# Changing a minibinder against the acetylase RimI

The target is ribosomal protein S18 acetylase RimI from Gammaproteobacteria.

Target sequence: MNRVRKARADDAPRLWQLRIDAILCGCRGHYPRALLDRWTQGTLNNEFVNQVRERFWVIEQCRRVIASGTIDLDSGKLDAIFVCPSAMGTGVGRNMMNHLQHLALDAGLTQIHLEATLNAASFYRRLGFKGDTPSLYHSPRGFNLACILMHKPIA

Starting binder: MTPEQREFIALLVAAQPYLSVEDFDEAANNQDTGEGMRASARKLIPKLKAAGQEELAEKFEKFLEQ

All structures and binding changes here are computed predictions, not measurements.

## 1. L19→R, F24→I, A28→S

Binder loop residue L19 grazes target P32. On the binder's second helix, F24 rests against target L136, N144, L145 and A146, and A28 against L136 and N144. With these changes in place, predicted binding is far worse. No reliable complex emerges; losing the broad aromatic ring may contribute, but no change is isolated.

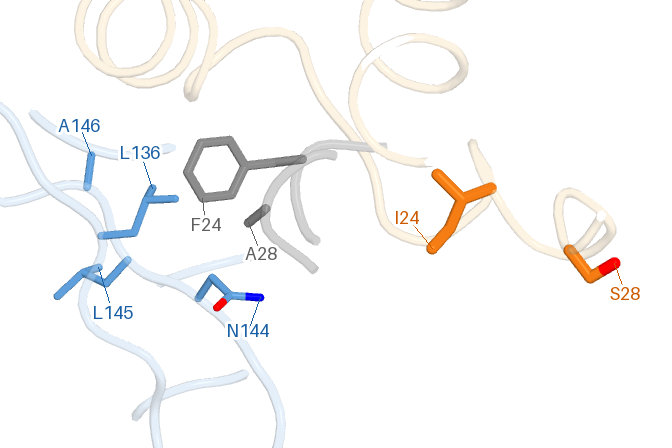
F24→I and A28→S, laid onto the starting pose by target L136 and N144–A146, with old side chains gray, new ones orange and target residues blue. Only one of the repeated predictions is pictured each time, with dashes for its possible hydrogen bonds; the text goes by what most predictions agree on, which may be fewer bonds.

## 2. A10→S, L12→F, D25→Y

On the binder's first helix, A10 touches target P134 and L12 touches L136. Binder D25 meets target F143 and hydrogen-bonds to N144, including its backbone. If you make these changes, modelled binding drops sharply. The binder's placement becomes uncertain, possibly because tyrosine is too long to reproduce aspartate's bonds.

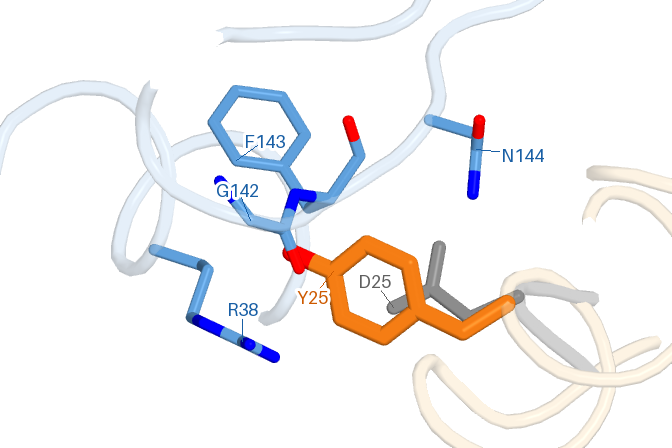
D25→Y, laid onto the starting pose near target R38 and G142–N144.

## 3. F24→V

Binder F24 spans target L136 and N144–A146. What valine does here is reduce predicted binding. V24 only brushes target N144, and binder N29 loses its hydrogen bond to that residue. Despite new contacts from binder V13 and Q16, valine seems too small to replace the ring.

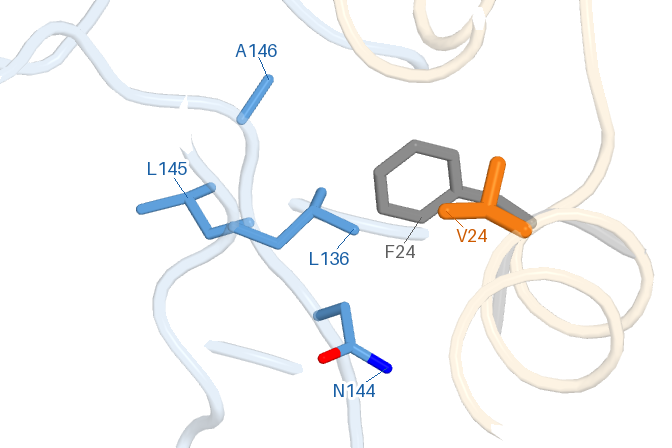
F24→V beside target L136 and N144–A146.

## 4. A10→F

Binder A10 sits against target P134. With phenylalanine in place, the binder is expected to bind far more weakly. F10 still meets P134, so the contacts do not explain the drop.

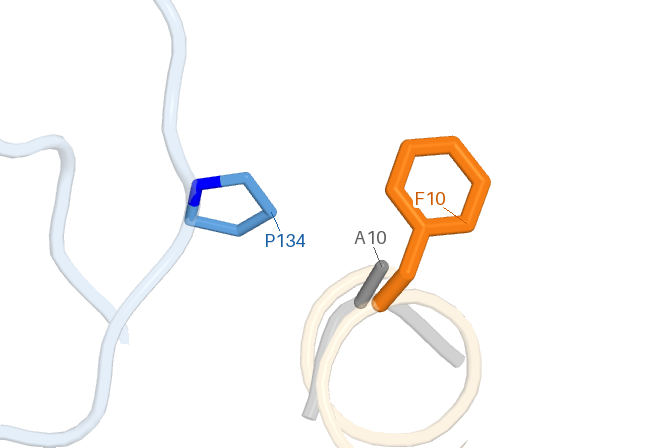
A10→F beside target P134.

## 5. D25→T, A28→E

Binder D25 hydrogen-bonds to target N144, while A28 lies against L136 and N144. Make both changes and computed binding falls steeply. There is no dependable pose. Threonine may miss the bonds, or glutamate may crowd a spot suited to a methyl group.

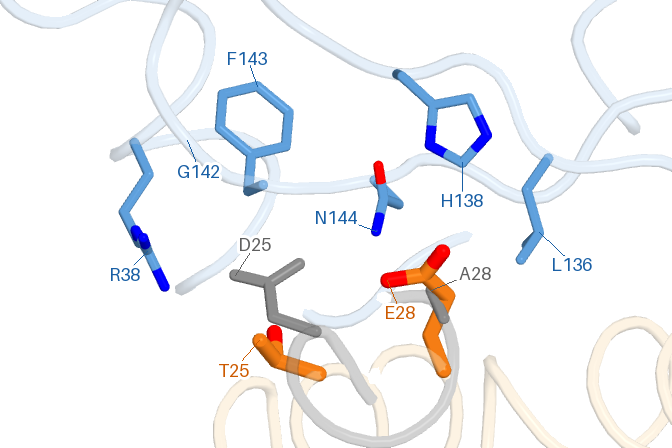
D25→T and A28→E near target L136, H138, F143 and N144.

## 6. V13→N, N29→F

Binder V13 contacts target P134 and A146, and binder N29 hydrogen-bonds to N144. The pair of changes leaves predicted binding about the same, and the starting binder remains the template. N13 keeps A146 and bonds to the backbone of target S135 and C147, while F29 has no lasting contact. Binder R6 gains a salt bridge to target D132. Gains and losses may cancel.

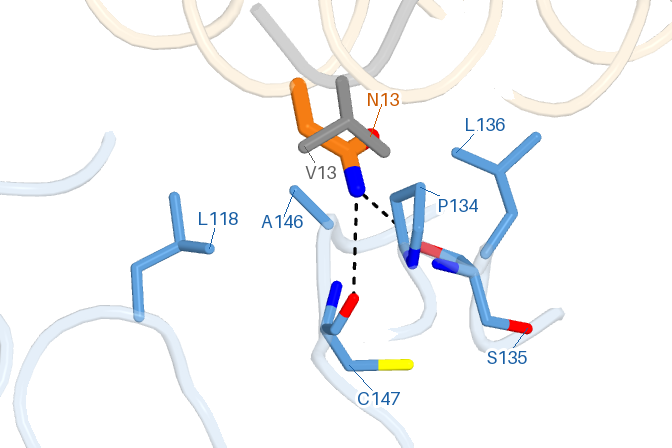
V13→N near target P134, S135, A146 and C147.

## 7. I9→L, D25→N

Binder I9 lies on target S135 and L136; D25 engages F143 and N144. With both changes, the binder is predicted to bind better, and this variant becomes the template.

L9 additionally reaches target P134. N25 keeps aspartate's contacts and adds a hydrogen bond to the target's G142 backbone, plausibly because an amide can donate as well as accept. Binder R6 also engages target D132 and T133, although F24 loses L145 and A146. Neither change can take sole credit.

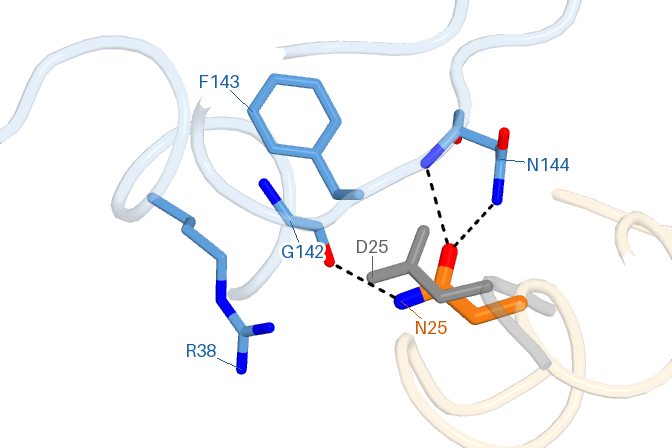
D25→N beside target G142, F143 and N144.

## 8. M1→I, A10→K

In the template, M1 skims target T133 and P134, and A10 skims P134. If you make these changes, predicted binding goes down. I1 has no persistent contact and K10 still only grazes P134. Such marginal contacts leave the cause unclear.

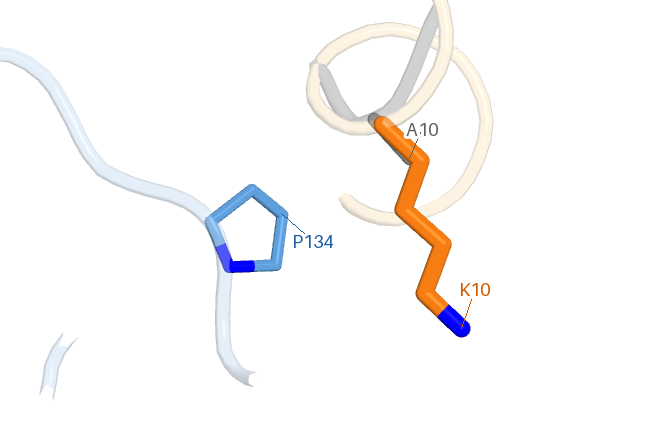
A10→K beside target P134.

## 9. A28→L

Binder A28 rests against target N144. What leucine does is cut modelled binding severely. No credible pose is found, suggesting that the helix sits too close to the target here for a larger side chain.

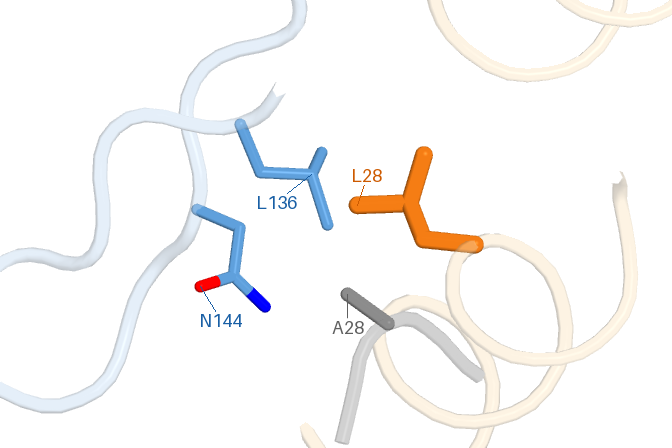
A28→L near target L136 and N144.

## 10. R6→E

Binder R6 forms a salt bridge with target D132, hydrogen-bonds to T133 and lies along T133 and P134. With glutamate in place, expected binding is weaker. E6 holds none of these contacts, probably because it is shorter and shares D132's negative charge.

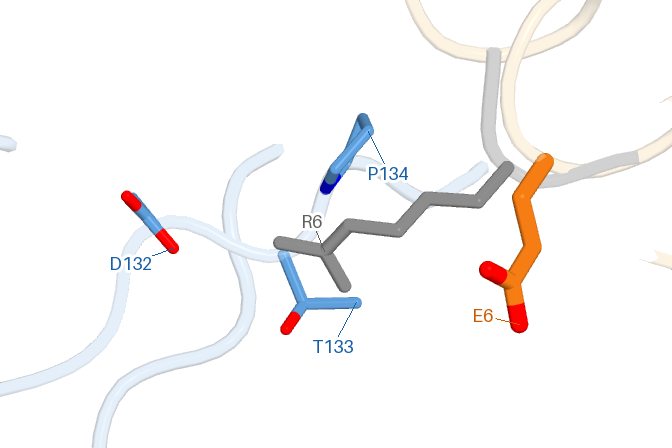
R6→E near target D132, T133 and P134.

## 11. R6→K, A10→R, N25→D

Binder R6 engages target D132–P134, A10 grazes P134, and N25 contacts G142–N144. Make all three changes and computed binding declines. K6 and R10 merely brush P134, and D25 lacks the G142 bond. Keeping the positive charge does not preserve the salt bridge, perhaps because lysine lacks arginine's reach, though each change's share is unknown.

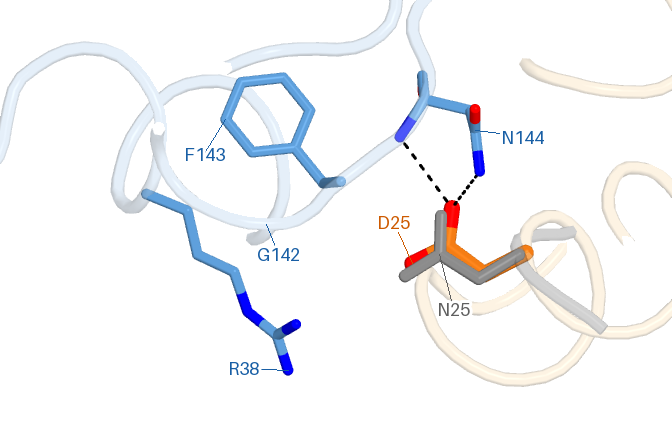
N25→D beside target G142, F143 and N144.

## 12. Q16→W, P17→F

Binder Q16 touches target Y31 and A146 and bonds to the backbone of N144 and A146. Binder P17 lightly meets target H30 and P32. Together, the changes greatly reduce predicted binding. The complex cannot be modelled with confidence; adjacent bulky rings may not fit here.

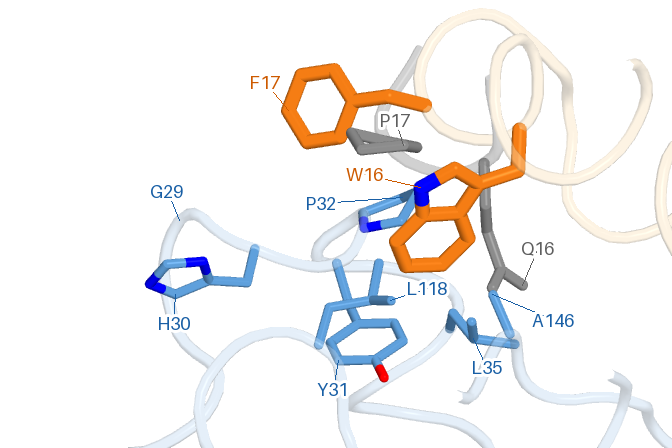
Q16→W and P17→F near target G29–P32 and A146.

## 13. R6→P, V21→E

Binder R6 pairs with target D132, while V21 sits against the target helix at A34, L35 and R38. With these changes, the binder is predicted to bind much worse. Its position is unresolved. Proline could disturb the first helix, and glutamate could put a charge against a largely nonpolar patch.

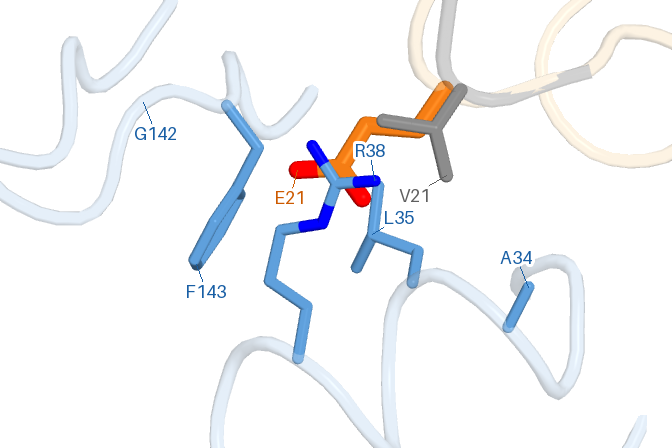
V21→E, laid onto the template's pose near target A34, L35 and R38.

## 14. R6→K, Q16→A, V21→P

Binder R6 reaches target D132–P134, Q16 meets Y31, N144 and A146, and V21 touches A34, L35 and R38. If you make these changes, modelled binding falls heavily. No trustworthy pose results. Lost polar contacts or proline's constraint on the second helix may be responsible.

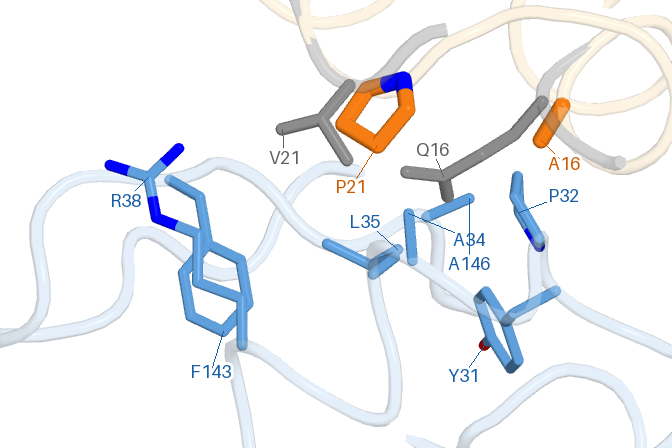
Q16→A and V21→P near target Y31, A34, L35 and A146.

## 15. P17→K

Binder P17, at the end of the first helix, only skirts target H30 and P32. What lysine does is boost predicted binding, and this variant becomes the template. K17 lies along target H30 and Y31 and hydrogen-bonds to the G29 backbone. Its long, flexible chain and terminal amine appear to reach a loop that proline could hardly engage.

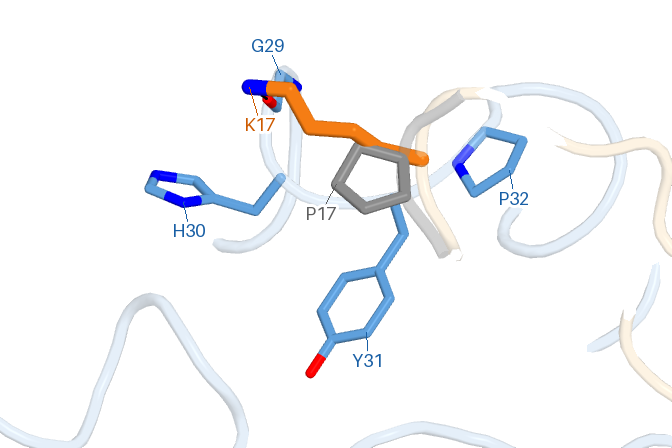
P17→K beside target G29–P32.

## 16. L9→I, Q16→V, V21→A

Binder L9 contacts target P134 and L136. Binder Q16 touches Y31 and bonds to the N144 and A146 backbone, and V21 meets A34, L35 and R38. With all three changes, expected binding improves, making this the template.

I9 returns to target S135 and L136, V16 rests on A146, and A21 keeps A34 and L35. Binder A10, L12 and F24 gain contacts with P134, L136 and L35, respectively, while R6 loses its salt bridge and hydrogen bond. Smaller side chains may let the helices settle closer, outweighing the lost polar bonds, but no change is tested alone.

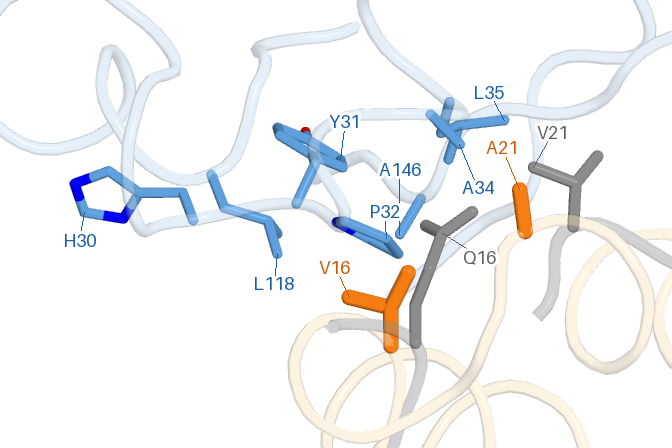
Q16→V and V21→A near target A34, L35 and A146.

## 17. L12→G, S20→G, N25→Q

Binder L12 covers target L136, loop residue S20 grazes P32, and N25 engages F143 and N144. Make these changes and predicted binding goes down substantially. Neither glycine keeps a stable contact, whereas Q25 retains the N144 bonds. Lost packing and a floppier backbone are the likelier causes.

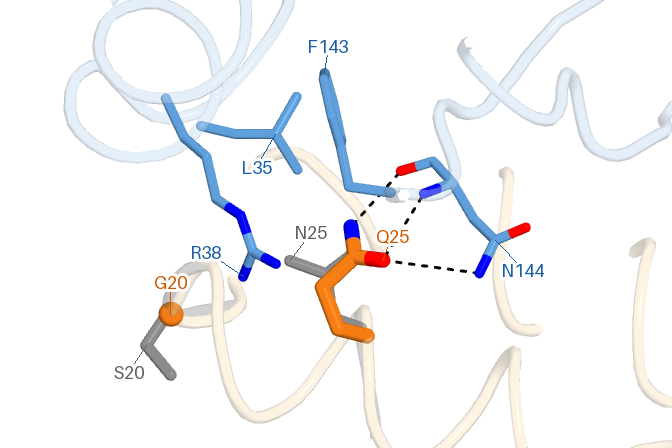
S20→G and N25→Q near target L35, R38, F143 and N144.

## What this target wants

The best design is variant 16: MTPEQREFIALLVAAVKYLSAEDFNEAANNQDTGEGMRASARKLIPKLKAAGQEELAEKFEKFLEQ

It differs from the start by Q16→V, P17→K, V21→A and D25→N, with a confidently modelled interface and far better predicted binding.

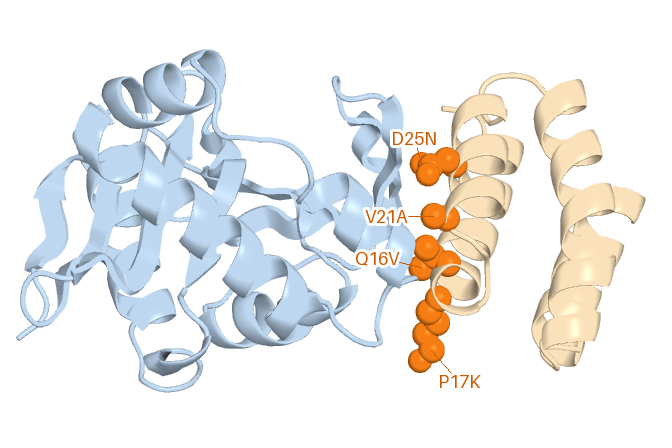
The final complex, with the target pale blue, the binder pale orange and side chains that differ from the start as orange spheres.

The predictions favor nonpolar coverage of target P134–L136 and A146 by binder I9, A10, L12, V13 and V16, although a variant with asparagine at 13 holds level. They favor a broad ring at binder 24, spanning target L35, L136 and N144–A146, and alanine at 21 and 28.

Target N144 is the polar anchor, bonded by binder N25 and N29. Lysine is favored over proline at binder 17, though its loop contacts are not among the final model's main ones. Arginine at 6 is preferred to glutamate, but its salt bridge appears dispensable.

The predictions argue against bulk at binder 10 or 28 and against shrinking F24. Glycines at 12 and 20, prolines at 6 and 21, and paired aromatics at 16 and 17 also look unfavorable, though those appear only in combined changes.